# A helical minibinder against haloacid dehalogenase

The starting design was an 88-residue minibinder with three helices, modelled against a haloacid dehalogenase from Actinomycetes. All structures and binding outcomes described here came from computation, and none was measured.

Target sequence, possibly one domain of the enzyme: MVFDLGEVLVSSGAVLPRLAAEVGVSADEFAAAYWPGRLTYDLGGSAEAYWTGVVRALGRAPEPGLLRRLTDMDSTKWSTLPPASADLLAHVRGSGVRLGVLSNAPGPLAAAVRAAPWSADVGHLVFSAEVELVKPDPEIYAHADAVYGTEPGDVVFFDDKPENVEAARAHGWSAHVWEGPDAAIATLDR

Starting binder sequence: GVEWNEELEKLLEKLRVKKKEFKKLRSKLFEIFDKQFDYGPETQKFLMKVIDDLVKQMRKVRREMFHLMWDYNKDLFAEIFEIAKKYI

The binder lay across two stretches of target helices and loops. On its first helix, Leu29, Phe30 and Phe37 covered the target surface from Thr40 to Arg56, while Arg26 formed a salt bridge with target Glu132. On helix 2, Met48 and Val55 met target Pro36 and Leu39, Arg59 paired with target Asp137, and Phe66 rested against target Glu139. From helix 3, Phe81 reached target His143.

Each trial made one or more substitutions in the binder, always starting from the best design so far.

## Trial 1: Phe77Tyr

Phe77, on binder helix 3, had no steady contact with the target. With tyrosine there, predicted binding was much stronger, and the substitution was carried forward. Tyr77 hydrogen-bonded to target His143 and lay against both that histidine and Ala146. The added hydroxyl probably gave the ring a polar anchor that settled it on the target helix.

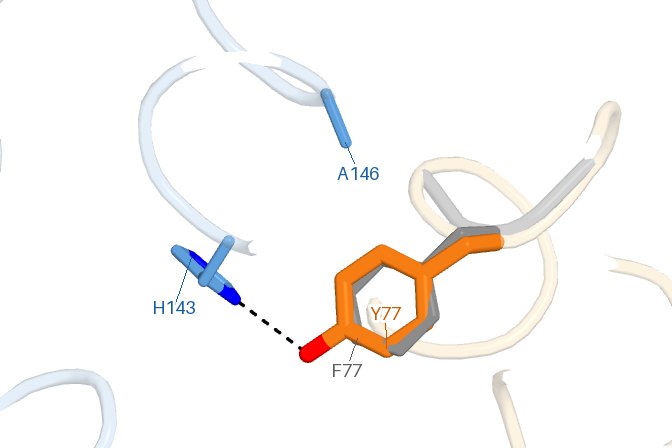
Phe77Tyr beside target His143 and Ala146, with the old binder laid onto the new pose, the old side chain gray, the new one orange and target residues blue. Here and below, any dashes link polar atoms that lie close in one sampled model; the discussion ignores those that don't recur across predictions.

## Trial 2: Phe66Asp + Phe81Arg

Binder Phe66 touched target Glu139, Ala142 and His143, and Phe81 touched target Val131 and His143. Replacing both rings with charged groups was predicted to weaken binding greatly. The variant could not be placed reliably on the target, so its contacts were unknown. Loss of aromatic cover around His143 was a plausible cause, though neither substitution was tested alone.

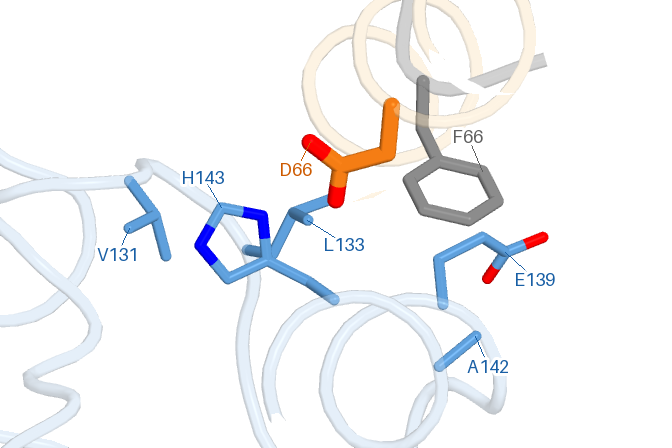
Phe66Asp, with the variant laid onto the earlier design's pose, near target Val131, Leu133, Glu139, Ala142 and His143.

## Trial 3: Arg62Gly

Arg62, on binder helix 2, leaned on target Glu132 and formed a salt bridge with it. Removing the side chain left predicted binding about the same, and the variant was set aside. Gly62 only grazed target Glu132 and Leu133. Binder Arg26 also lost its bridge to that glutamate, but binder Lys19 gained one, which may have compensated.

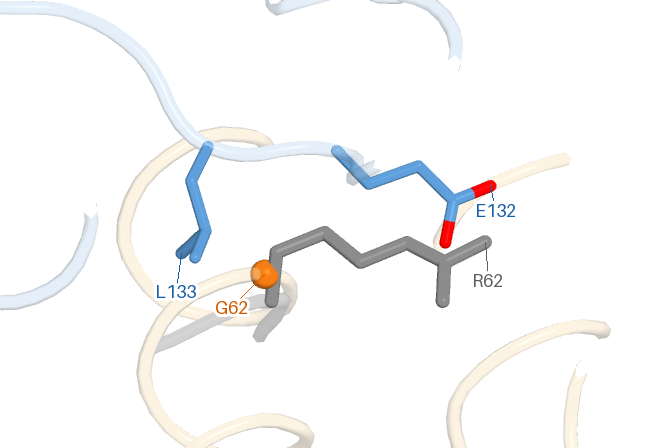
Arg62Gly beside target Glu132 and Leu133.

## Trial 4: Tyr77Arg

Binder Tyr77 had a hydrogen bond to target His143 and sat against His143 and Ala146. The arginine variant came out far behind in the prediction. Arg77 found no lasting partner, and binder Phe81 lost its contact with target Val131. Since phenylalanine had also fared worse than tyrosine, this site seemed to need both a ring and a well-placed polar group.

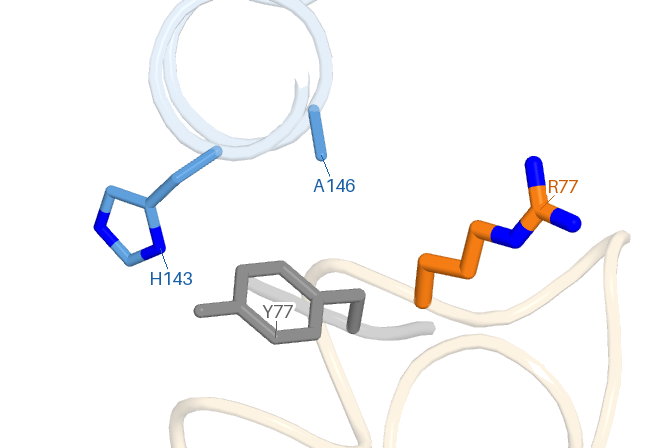
Tyr77Arg beside target His143 and Ala146.

## Trial 5: Phe37Trp + Arg59Phe

Binder Phe37 covered target Gly53, Arg56 and Ala57, while Arg59 lay along target Leu43 and Val134 and paired with Asp137. Predicted binding was much weaker with these substitutions. Trp37 touched target Thr52 in place of Ala57, and Phe59 met target Leu39 and Val134 but could form no salt bridge. The bulkier ring at 37, the lost charge at 59 or both could have been responsible.

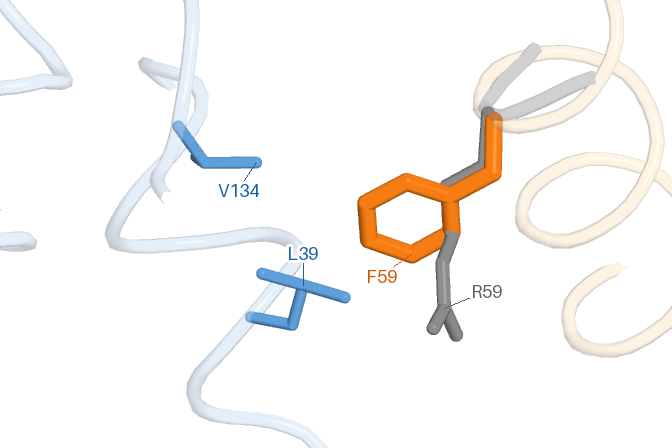
Arg59Phe near target Leu39 and Val134, with the old binder laid onto the new pose.

## Trial 6: Phe37Met + Val55Gln + Phe81Thr

This trial altered every binder helix: Phe37 had rested on target Gly53, Arg56 and Ala57, Val55 on target Leu39, and Phe81 on target Val131 and His143. The combination was expected to hurt binding badly.

The pose shifted, with Met37 now against target Glu48, Ala49 and Thr52. Gln55 stayed on target Leu39 and added a hydrogen bond to Thr40, while Thr81 made no consistent contact. Losing rings at separate parts of the interface probably cost more than the hydrogen bond returned, but the effects could not be separated.

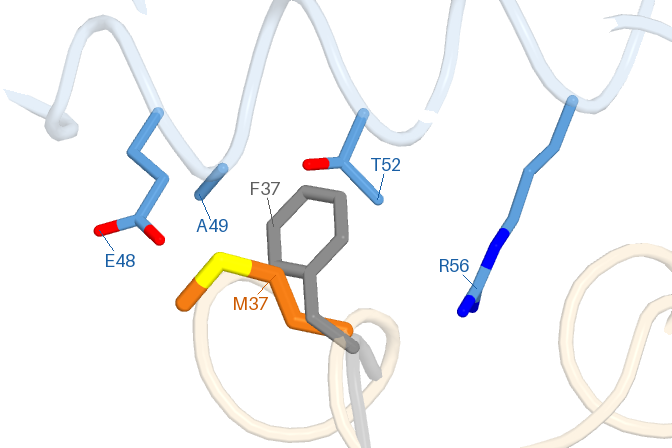
Phe37Met with target Glu48, Ala49, Thr52 and Arg56.

## Trial 7: Lys35Trp

Lys35, on binder helix 1, had no regular partner on the target. Tryptophan made no real difference to predicted binding and was not kept. It did not engage the target either, suggesting that a large hydrophobic side chain offers little without a surface to lie on.

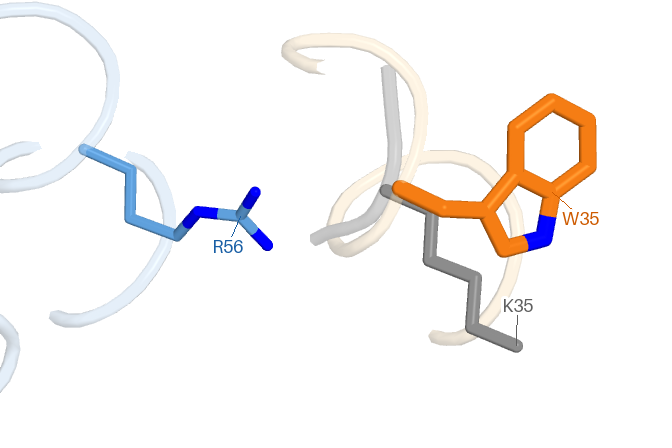
Lys35Trp shown with target Arg56.

## Trial 8: Lys19Asn + Asp34Val

On binder helix 1, Lys19 made no steady contact, whereas Asp34 held target Arg56 through a salt bridge and a backbone hydrogen bond. The pair came out ahead in the prediction, giving a new best design so far.

Val34 gave up the salt bridge, kept the backbone bond and settled against target Ala49 and Thr52. Next to it, binder Phe33 gained contact with target Tyr50. Asn19 remained unengaged, so nonpolar contact at 34 was the likelier explanation, although no variant isolated it.

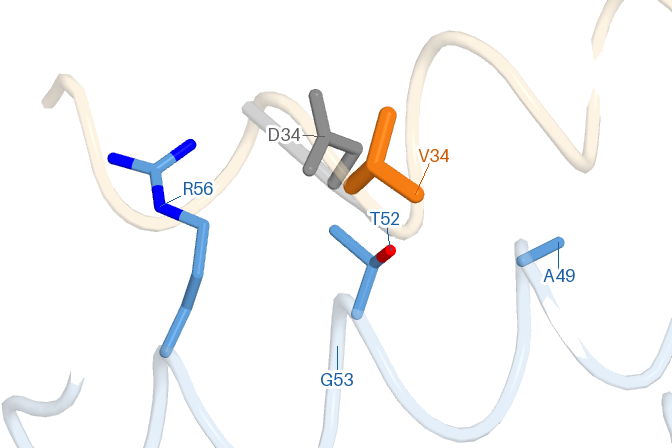
Asp34Val with target Ala49, Thr52, Gly53 and Arg56.

## Trial 9: Arg63Gln

Arg63, on binder helix 2, lay against target Asp137 and Glu139, forming a salt bridge with the latter. Predicted binding held level with glutamine, which was not adopted. Gln63 touched the same residues and hydrogen-bonded to Glu139, so a positive charge appeared dispensable here despite the acidic surroundings.

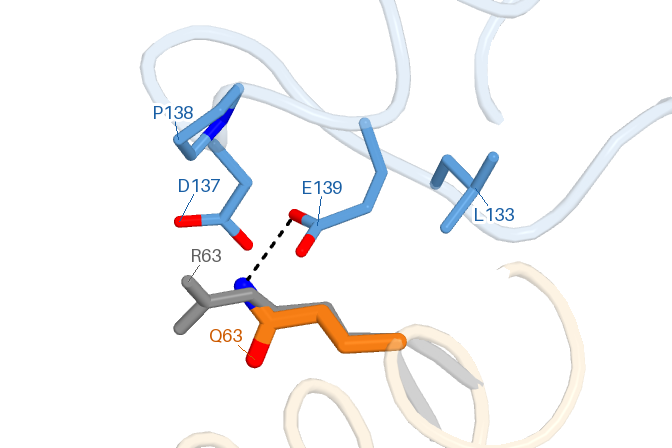
Arg63Gln near target Leu133, Asp137, Pro138 and Glu139.

## Trial 10: Val55Ser + Arg59Leu

On binder helix 2, Val55 met target Leu39, and Arg59 contacted target Leu43 and Val134 while bridging to Asp137. Together these substitutions were predicted to weaken binding. Ser55 only brushed target Leu39 and Thr40, and Leu59 preserved the nonpolar contacts without the salt bridge. As in trial 5, a setback accompanied the loss of Arg59, hinting that its charge mattered, but the reduced contact at 55 could also explain it.

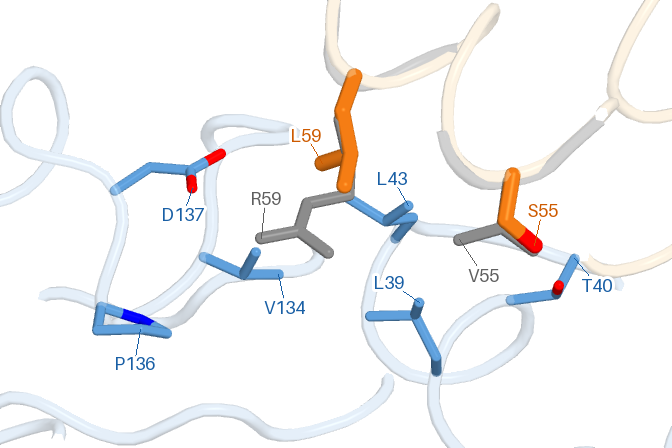
Val55Ser + Arg59Leu with target Leu39, Thr40, Leu43, Val134, Pro136 and Asp137.

## Trial 11: Phe22Arg + Lys35Asp + Ala78Ile

Binder Phe22 rested against target Glu132. Lys35 hardly reached target Arg56, and Ala78, on helix 3, only skimmed target Ala146 and Val147. The variant roughly tied with the best design so far in the prediction and was dropped.

Arg22 formed a salt bridge with target Glu132, Ile78 made fuller contact with target Ala146 and Val147, and Asp35 stayed marginal. However, binder Arg62 lost its own bridge to Glu132 and binder Met58 left target Leu43, so gains and losses may have cancelled.

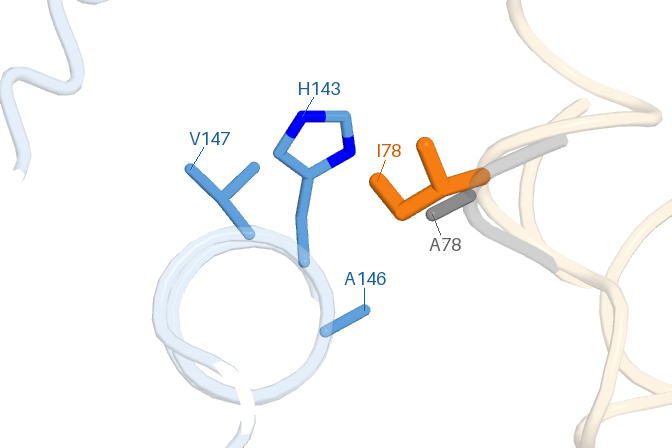
Ala78Ile beside target His143, Ala146 and Val147.

## Trial 12: Phe22Tyr + Met58Ser + His67Phe

Binder Phe22 touched target Glu132. On helix 2, Met58 lay against target Leu43 and His67 hydrogen-bonded to target Glu139. Predicted binding became far weaker, and there was no trustworthy pose from which to read contacts. On chemical grounds, serine would offer the leucine little nonpolar surface and phenylalanine could not replace the histidine's hydrogen bond, but the cause remained unresolved.

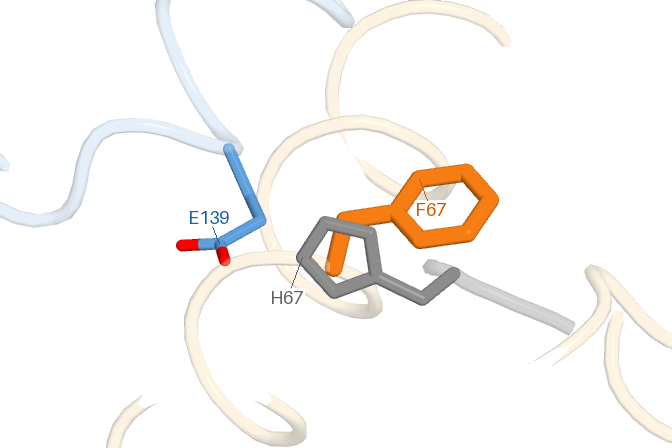
His67Phe near target Glu139, with the variant laid onto the earlier design's pose.

## Trial 13: Leu29Ala + Phe30Asp + Arg62Gly

Binder Leu29 contacted target Thr40, Phe30 contacted target Ala49, and Arg62 paired with target Glu132. Exchanging all three for smaller residues was predicted to strengthen binding, and the set was carried forward.

Asp30 sat against target Gly45 and Ala49 and hydrogen-bonded to the backbone of Ser46. Binder Arg26 gained hydrogen bonds to the target backbone at Leu43 and Gly44, while Ala29 and Gly62 made only glancing contact. Exposed backbone in this loop plausibly suited polar partners better than bulky hydrophobic ones. Arg62Gly alone had been neutral in an earlier design, which pointed toward the helix 1 substitutions without singling out either.

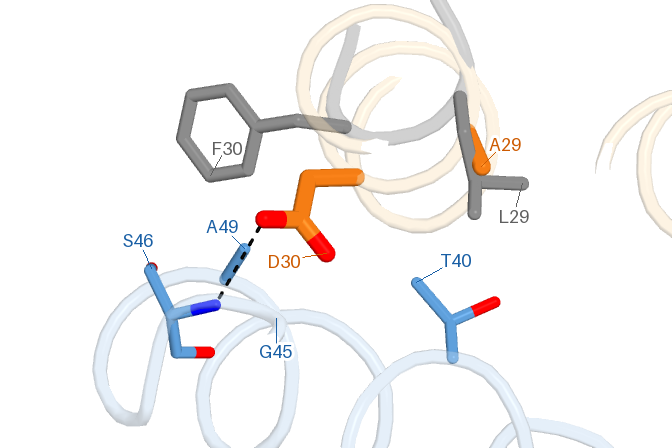
Leu29Ala + Phe30Asp with target Thr40, Gly45, Ser46 and Ala49.

## Trial 14: Val34Gln

Binder Val34 lay on target Ala49 and Thr52, with its backbone bonded to target Arg56. Glutamine was expected neither to help nor to hurt, so valine stayed. Gln34 reproduced all of these contacts, presumably because its methylene groups could supply a similar nonpolar surface.

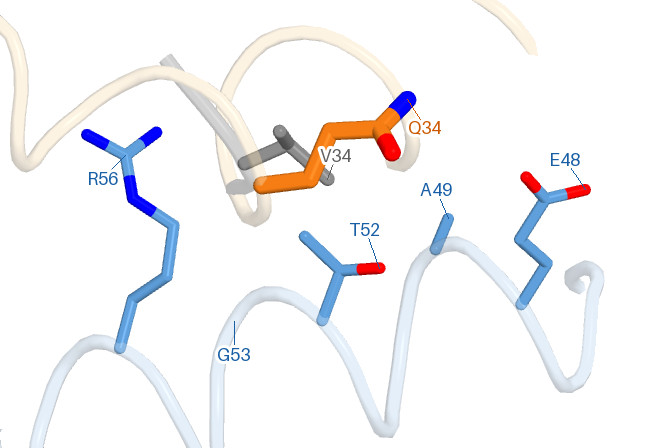
Val34Gln among target Glu48, Ala49, Thr52, Gly53 and Arg56.

## Trial 15: Phe33His + Asp38Glu

On binder helix 1, Phe33 touched target Gly37, Tyr50 and Gly53, and Asp38 formed a salt bridge with target Arg56. The prediction was essentially unchanged, and neither substitution was retained. His33 still met target Tyr50 and Gly53, while Glu38 had no stable contact. A smaller, more polar ring seemed adequate at 33, and the salt bridge may have contributed little.

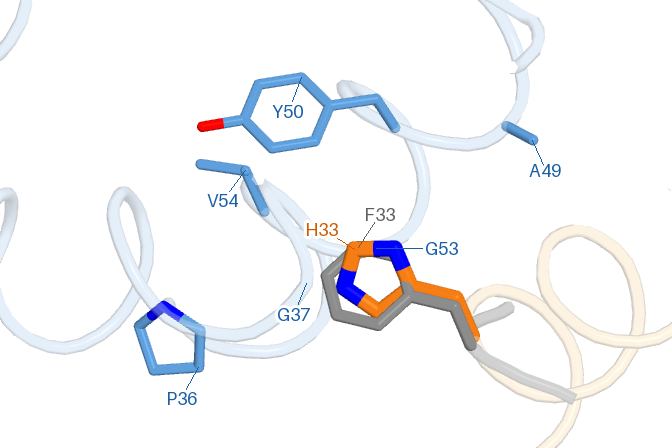
Phe33His with target Pro36, Gly37, Ala49, Tyr50, Gly53 and Val54.

## Trial 16: Val55Ile + Arg63Ala

Binder Val55 touched target Leu39, and Arg63 lay along target Asp137 and Glu139, by now bridging to Asp137. This variant came out about even in the prediction and was not taken further. Ile55 kept the leucine contact, as expected of a similar branched side chain. Ala63 touched only target Glu139, consistent with the earlier sign that this position needed no charge.

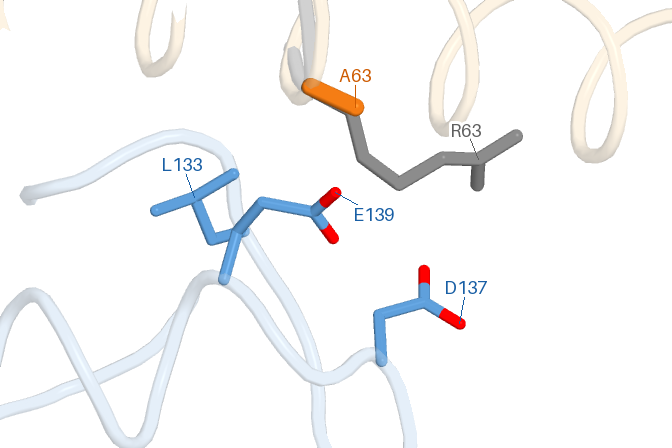
Arg63Ala near target Leu133, Asp137 and Glu139.

## Trial 17: Asp38Pro

Binder Asp38 was paired with target Arg56. With proline in its place, predicted binding stayed much as before, and the aspartate was retained. Pro38 made no sustained contact, again suggesting that this salt bridge was expendable. Proline often disrupts helices, and the contacts did not explain why it was tolerated here.

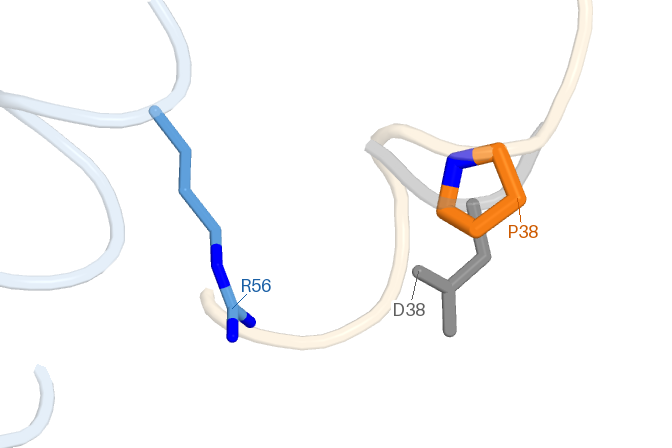
Asp38Pro shown with target Arg56.

## The best design and what the target wants

The best design overall came from trial 13 and carried Lys19Asn + Leu29Ala + Phe30Asp + Asp34Val + Arg62Gly + Phe77Tyr. Its predicted binding was far stronger than that of the start, and its interface was modelled with confidence.

Final binder sequence: GVEWNEELEKLLEKLRVKNKEFKKLRSKADEIFVKQFDYGPETQKFLMKVIDDLVKQMRKVGREMFHLMWDYNKDLYAEIFEIAKKYI

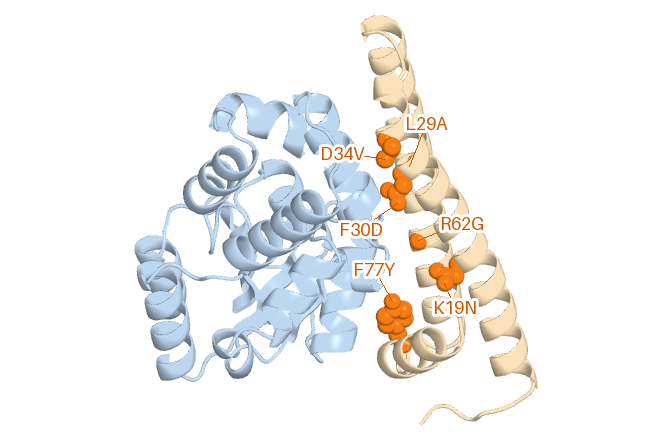
The whole final complex, with the target pale blue, the binder pale orange and side chains that differ from the start as orange spheres.

Around target His143, the predictions favored aromatic side chains. The clearest case was tyrosine at binder position 77, whose ring and hydroxyl did far better than either phenylalanine or arginine. Binder Phe66 and Phe81 covered the same histidine, and Phe37 covered target Gly53 and Ala57 elsewhere in the interface. Every variant that replaced one of these three fell far behind, though always with other substitutions present.

Along target Leu43 to Ser46, the favored design offered hydrogen bonds to the backbone from binder Arg26 and Asp30, with a small residue at 29. At binder position 34, an uncharged side chain able to lie on target Ala49 and Thr52 appeared suitable, whether valine or glutamine. On helix 2, combined substitutions supported keeping valine or isoleucine at 55 against target Leu39 and arginine at 59 against target Asp137, and more tentatively Met58 and His67.

The predictions argued against trading the aromatic anchors for charged or small polar residues, and gave no reward for bulk at binder position 35. Salt bridges from binder positions 38, 62 and 63 could be lost at little predicted cost, so a charge pair was not in itself a reason to keep a residue. Overall, they favored rings against the target's helices and polar groups directed at its exposed loop backbone.